# Fitting a nanobody to a DUF2922 protein

How can a binder cover an oily surface while accommodating the polar groups beside it? The target, a DUF2922 domain-containing protein from Bacillaceae, presents nonpolar strand and loop residues next to a helix bearing both small alanines and acidic side chains. The binder is a nanobody, whose three variable loops are CDR1, CDR2 and CDR3. All structures and binding effects here are computer predictions, not laboratory measurements.

Target sequence: MKTLELIFLNEMGRQAKLVVDEPREDVTEAEITSAMDAIIASGVFTTNGGNYVTKHSAKVIERTETVFEMAE

Starting nanobody: DVQLVESGGGLVQPGGSLRLSCAASGDTSNIMLMGWYRQAPGKQRELVATITLYQFPLYADSVKGRFTISRDNAKNTVYLQMNSLRPEDTAVYYCNALKRLAKDRWRNYWGQGTLVTVSS

The two are predicted to dock like this:
């Protein structure tokens, strides 16, 4: 299972995060950058420290599990 | 210029479902976000869900898991599937499109709204 984390800085310089579940496997840095630009421009995402103003980073996180079944 | 036309609102019982549609027409190039906002009587307009041109859906916490946004880029149409509706979802739902005009110039477009009423 993959998640895409979009990390911004607010007006006070603190990190704020938006999470996208199950991003496309072929998503590109250019697409992520363009999406983050649009999110900032929208002005609708805000925190106690102000609106999102700066792109900080983006990361894709993949969690995998290996299960060891235990005998009785 | 861009015109947005919403449809699909109505009266529904708690636990029911509705599907909203919003079609964009006119100069639809570079519409980077499309989404849905809602305004209940006496409250401020709030984000419900938005989706980027690259199909990144984002939801308000109050609707996550119950609502699904989708976007057909070929038709310049955004949809909101609303499941497990509650009385607190009652509002006028507005379609929004955010168009990039230039590197640092953005323009919002709004529909006229469609009423969703959830009551017994």
């Amino acid at each position: 299972m993959k998640t895409l984390e979009l990390i911004f800085l607010n007006e006070m310089g603190r990190q704020a995060k938006l999470v996208v579940d199950e991003p496309r496997e072929d998503v590109t840095e250019a697409e992520i950058t363009s999406a983050m630009d649009a999110i900032i421009a929208s002005g609708v995402f805000t925190t106690n420290g102000g609106n999102y103003v700066t792109k900080h980073s983006a990361k894709v996180i993949e969690r995998t599990e290996t299960v060891f079944e235990m005998a009785e | 210029d861009v015109q947005l036309v919403e449809s699909g609102g109505g009266l529904v019982q708690p636990g029911g479902s509705l599907r909203l549609s919003c079609a964009a027409s006119g100069d639809t190039s570079n519409i980077m976000l499309m989404g849905w906002y809602r305004q209940a009587p006496g409250k401020q307009r709030e984000l419900v869900a938005t989706i980027t041109l690259y199909q990144f859906p984002l939801y308000a916490d109050s609707v996550k898991g119950r609502f699904t946004i989708s976007r057909d880029n070929a038709k310049n149409t955004v949809y909101l599937q609303m499941n497990s509706l509650r009385p607190e979802d009652t509002a006028v739902y507005y379609c929004n499109a955010l168009k990039r005009l230039a590197k640092d110039r953005w323009r919002n477009y709004w529909g006229q709204g469609t009423l969703v009423t959830v009551s017994s």

Residues are numbered sequentially along each chain, without an antibody numbering scheme. Changes always refer to the binder, and each variant is made from and compared with the running best.

## CDR3 and the target helix

Problem: Binder Arg100 forms a salt bridge with target Asp37. What does R100F do?

Solution: The change is predicted to be harmful, and no reliable pose emerges. Phenylalanine cannot pair with a carboxylate, so the lost charge probably matters.

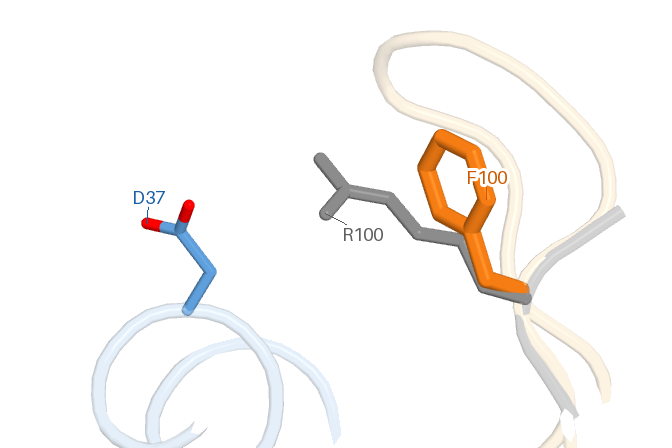
R100F beside target Asp37, with the old side chain gray, the new one orange and target residues blue. These views use one predicted model apiece and draw its polar contacts as dashes; the discussion ignores those that don't recur across predictions.

Problem: Binder Leu98 rests against target Ala38, Ala41 and Ser42. How does L98K fare?

Solution: It ranks lower, with its placement uncertain. These small residues likely offer a lysine's charge little compensation for leaving water.

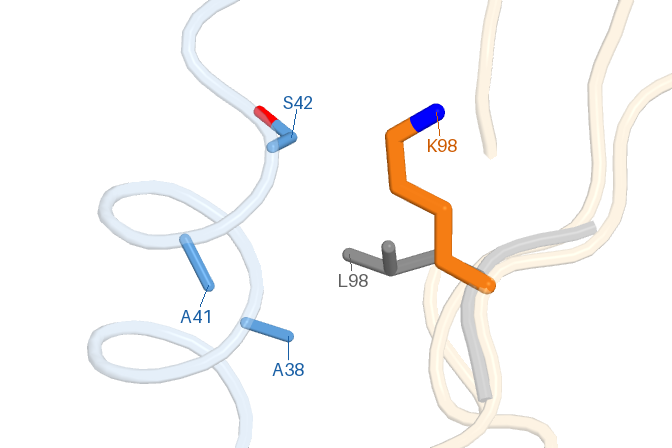
L98K with target Ala38, Ala41 and Ser42.

Problem: Binder Asp104 has no consistent contact with the target. What follows from D104Y?

Solution: The change is predicted to be harmless but brings no gain, so it is not kept. Tyrosine makes no lasting contact either, suggesting that this position lies outside the interface.

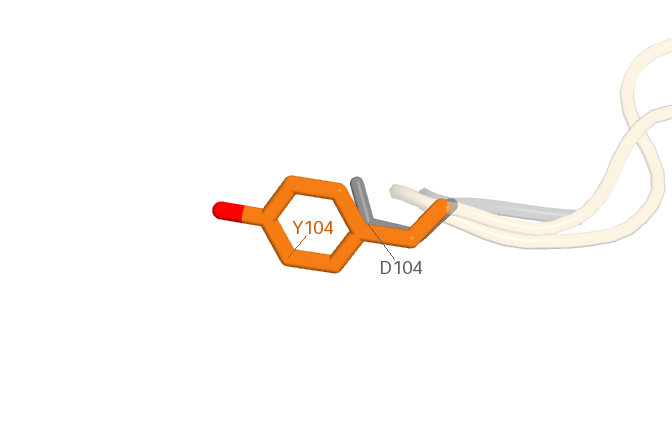
D104Y, with no target residue near enough to draw.

## CDR2, CDR1 and their surroundings

Problem: In CDR2, Phe56 nestles among target Leu4, Val20, Val27, Ile32 and Ala35. What happens with F56R?

Solution: The variant is expected to be a weaker binder and has no dependable pose. Burying a charge in this nonpolar pocket is probably costly.

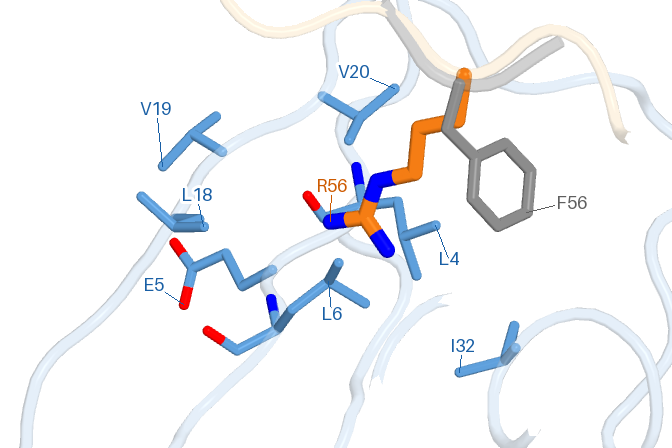
F56R, overlaid on the earlier pose, near target Leu4, Leu6, Leu18, Val20 and Ile32.

Problem: Binder Tyr54 lies against target Glu31 and Ser34 and hydrogen-bonds to the backbone of target Arg24. How does Y54K compare?

Solution: It is predicted to be damaging, and the model cannot place the binder confidently. Although lysine could pair with the glutamate, the ring's broad surface seems more useful.

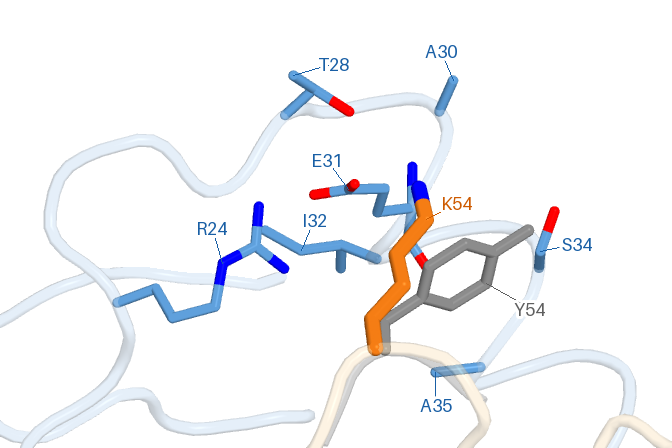
Y54K, overlaid on the earlier pose, near target Arg24, Glu31, Ser34 and Ala35.

Problem: Leu33 in CDR1 touches target Ala38. What is the effect of L33G?

Solution: The variant ranks far lower, without a trustworthy pose. Glycine may leave a cavity and loosen the loop, so a short contact list can understate a residue's role.

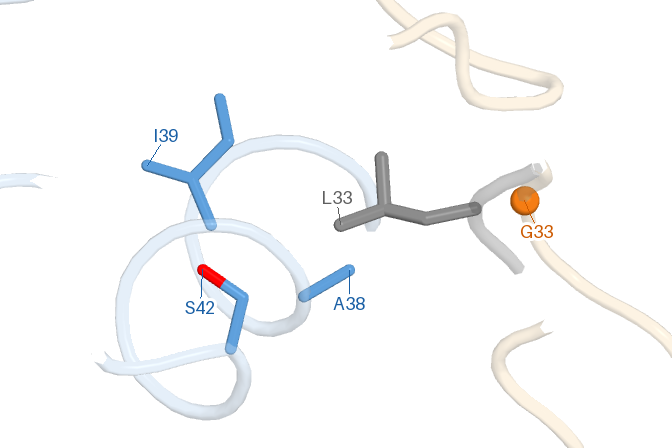
L33G, overlaid on the earlier pose, with target Ala38, Ile39 and Ser42.

Problem: Binder Thr52 meets target Ala35, while binder Leu98 covers target Ala38, Ala41 and Ser42. How do T52L and L98I fare together?

Solution: The pair is predicted to be harmful and leaves the pose uncertain. Extra bulk at 52 or altered branching at 98 could disturb the fit, but their effects cannot be separated.

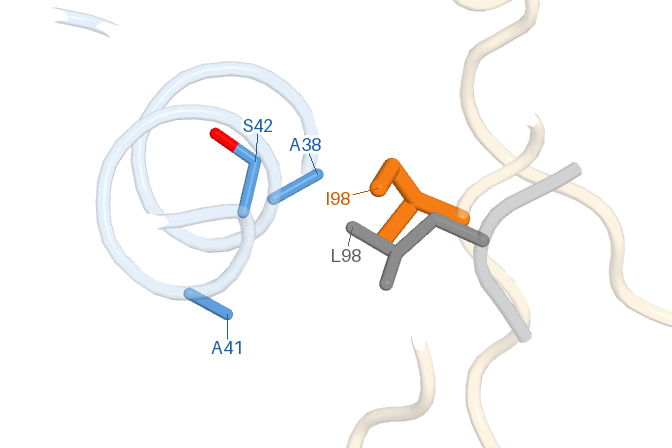
L98I with target Ala38, Ala41 and Ser42.

## The helix end and the CDR2 contacts

Problem: Asn108 in CDR3 makes no steady target contact. What does N108R do?

Solution: The change is predicted to be helpful and joins the running best. Arginine leans on target Ser42 and hydrogen-bonds to its backbone. Its length probably lets it reach a carbonyl exposed at the helix end.

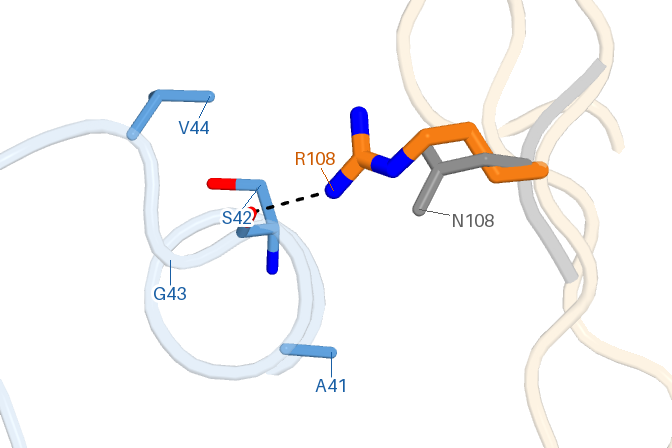
N108R with target Ala41, Ser42, Gly43 and Val44.

Problem: Binder Phe56 occupies the pocket of target Leu4, Val20, Val27, Ile32 and Ala35. What comes of F56I?

Solution: This variant ranks lower. Of those residues, isoleucine touches only Val20. Binder Thr50 also loses target Phe45, although binder Tyr54 regains its bond to target Arg24, absent in the running best. Being nonpolar is apparently insufficient, as the pocket seems to need the ring's size and shape.

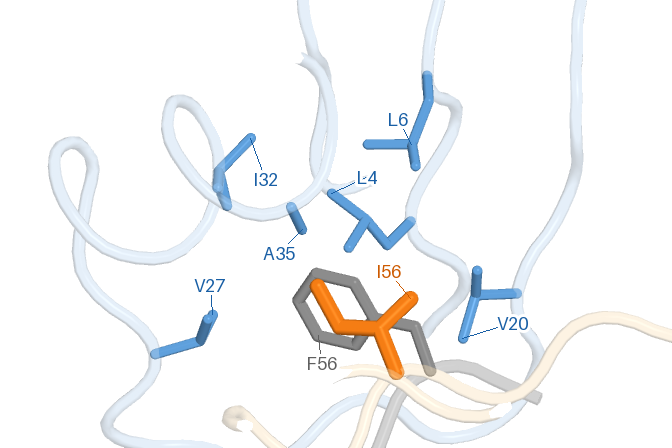
F56I with target Leu4, Leu6, Val20, Val27, Ile32 and Ala35.

Problem: In the running best, binder Tyr54 contacts target Glu31 and Ser34 without that hydrogen bond. How does Y54K fare in this setting?

Solution: A much weaker binder is expected, with no reliable pose. Since there is no bond to Arg24 to lose, the result points to the ring's packing.

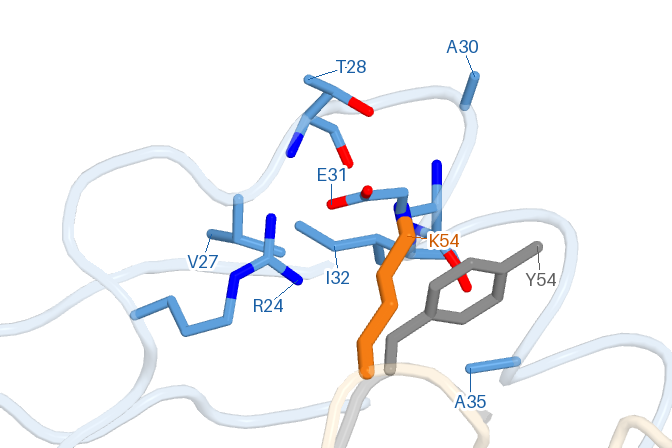
Y54K, overlaid on the earlier pose, near target Arg24, Glu31, Ile32 and Ala35.

## CDR1 and CDR3 along the helix

Problem: Binder Leu33 touches target Ala38, and binder Arg108 contacts and hydrogen-bonds to target Ser42. What do L33F and R108N do together?

Solution: They are predicted to be very damaging, and the pose is uncertain. Restoring asparagine undoes an earlier gain and phenylalanine may crowd the helix, but the share of each is unknown.

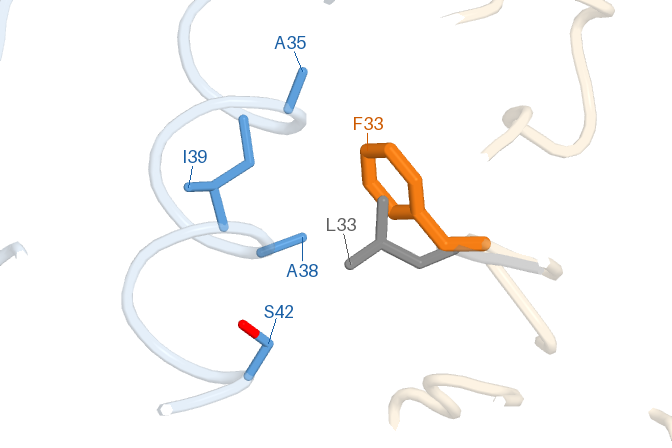
L33F with target Ala35, Ala38, Ile39 and Ser42.

Problem: Binder Arg100 still pairs with target Asp37. What about R100V?

Solution: It ranks far lower and yields no convincing pose. Both a large and a small nonpolar replacement fare poorly, which suggests that the salt bridge is what counts.

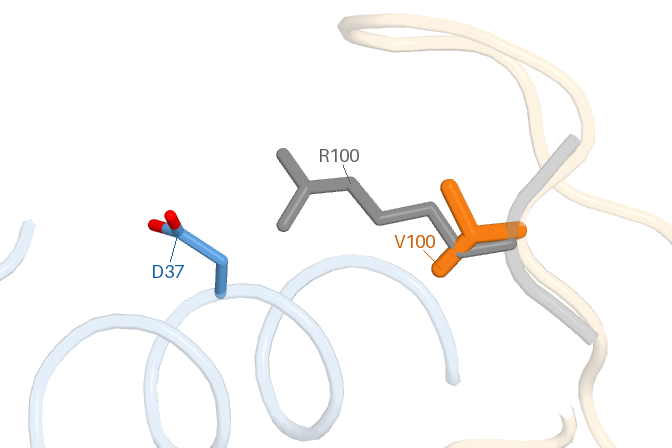
R100V beside target Asp37.

Problem: Binder Ile31 has no steady target contact, and binder Met32 lies against target Ser34. How do I31L and M32E fare?

Solution: Together they are predicted to be advantageous, and both are carried forward. Binder Leu31 stays off the target, while binder Glu32 meets target Ala38. Binder Tyr54 recovers its bond to target Arg24 and also touches target Ala35. The loops may settle better, though neither change can be credited alone.

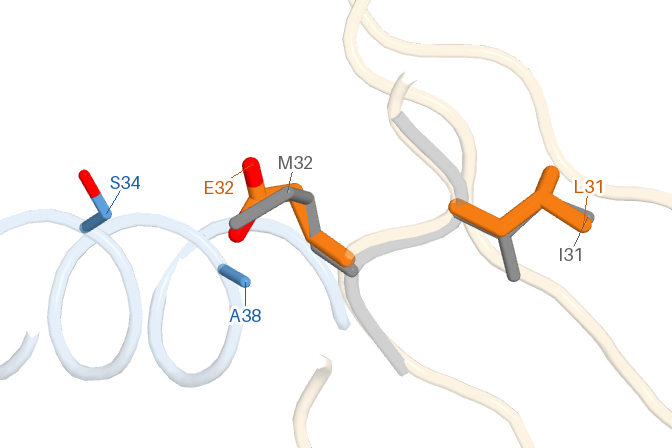
M32E and I31L with target Ser34 and Ala38.

## The strand face and the helix flank

Problem: Leu58 in CDR2 sits against target Leu18, Ile39 and Phe45. What does L58F bring?

Solution: The variant is expected to be a stronger binder and becomes the running best. Phenylalanine keeps all three contacts and adds target Val20, probably filling this nonpolar patch more completely.

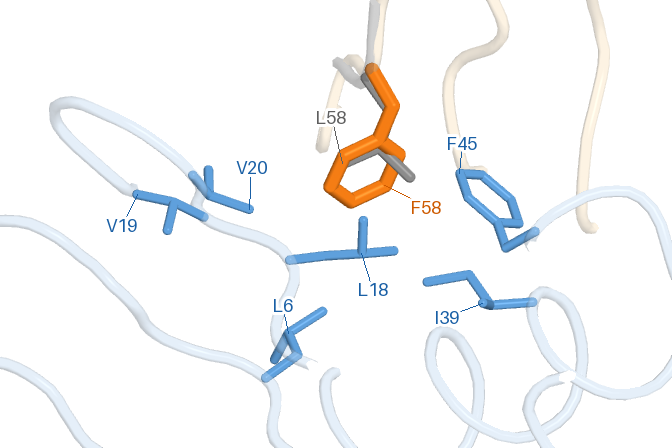
L58F with target Leu18, Val20, Ile39 and Phe45.

Problem: Binder Glu32 now only grazes target Ser34 and Ala38, while binder Arg108 hydrogen-bonds to the backbone of target Ser42. What follows from E32Q with R108Q?

Solution: The pair ranks lower. Binder Gln32 and Leu98 both settle against target Ala38, but binder Gln108 merely brushes target Ser42. The missing hydrogen bond is a plausible cause, though neither change is isolated.

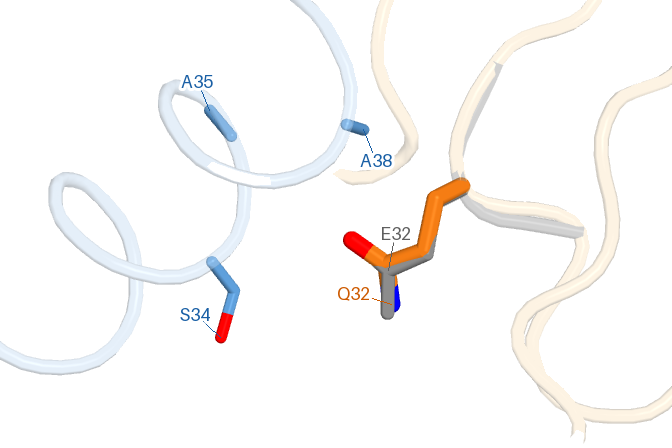
E32Q with target Ser34, Ala35 and Ala38.

Problem: Binder Glu32 skims target Ser34 and Ala38, and binder Leu33 rests on that alanine. How do E32L and L33Y compare?

Solution: They are predicted to be very harmful. Binder Leu32 remains marginal, while binder Tyr33 meets target Ser42 instead of Ala38. Binder Arg108 adds packing against that serine, and binder Tyr54 loses its bond to target Arg24. The larger ring may shift the fit, but the change at 32 could contribute.

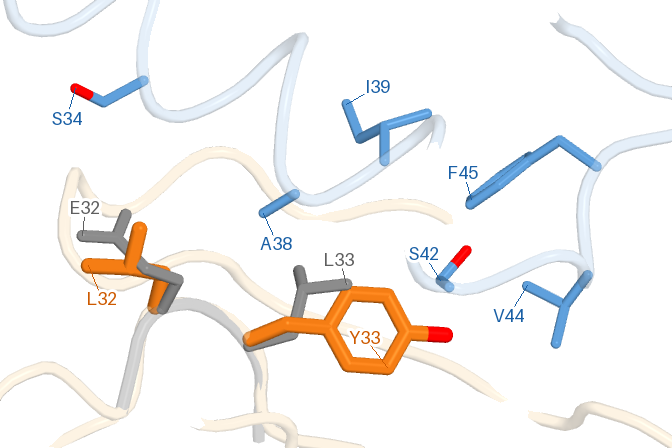
L33Y and E32L with target Ser34, Ala38, Ile39, Ser42 and Phe45.

## What this target wants

The best design carries I31L, M32E, L58F and N108R. It ranks far higher than the start, and its interface is predicted with confidence.

Final nanobody: DVQLVESGGGLVQPGGSLRLSCAASGDTSNLELMGWYRQAPGKQRELVATITLYQFPFYADSVKGRFTISRDNAKNTVYLQMNSLRPEDTAVYYCNALKRLAKDRWRRYWGQGTLVTVSS

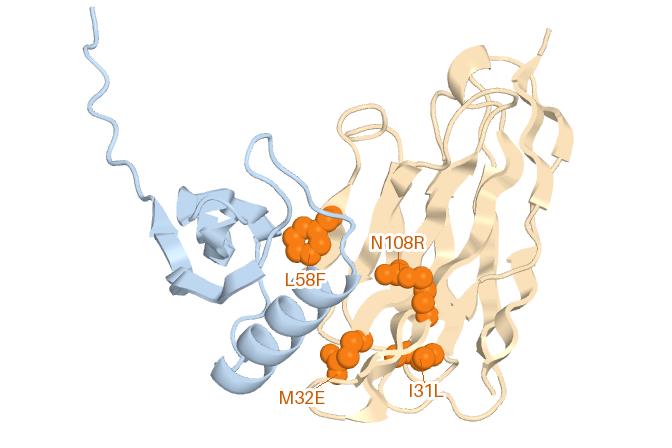
The final complex, with the target pale blue, the binder pale orange and side chains that differ from the start as orange spheres.

The predictions favor an aromatic CDR2: Phe56 in the pocket around target Val20 and Ile32, Phe58 over target Leu18, Ile39 and Phe45, and Tyr54 beside target Glu31. Against the helix's alanines, they favor leucine at binder positions 33 and 98. Arginine is preferred at 100, for target Asp37, and at 108, for the backbone of target Ser42. Binder Leu31 and Glu32 are supported only as a pair. Binder Tyr37, Thr50, Thr52 and Trp106 also contact the target but are never changed on their own.

The predictions argue against positive charges at binder positions 54, 56 and 98, a smaller side chain at 56, glycine at 33 and nonpolar replacements at 100. Aromatic rings at 33 also look unfavorable, although that evidence comes only from paired changes.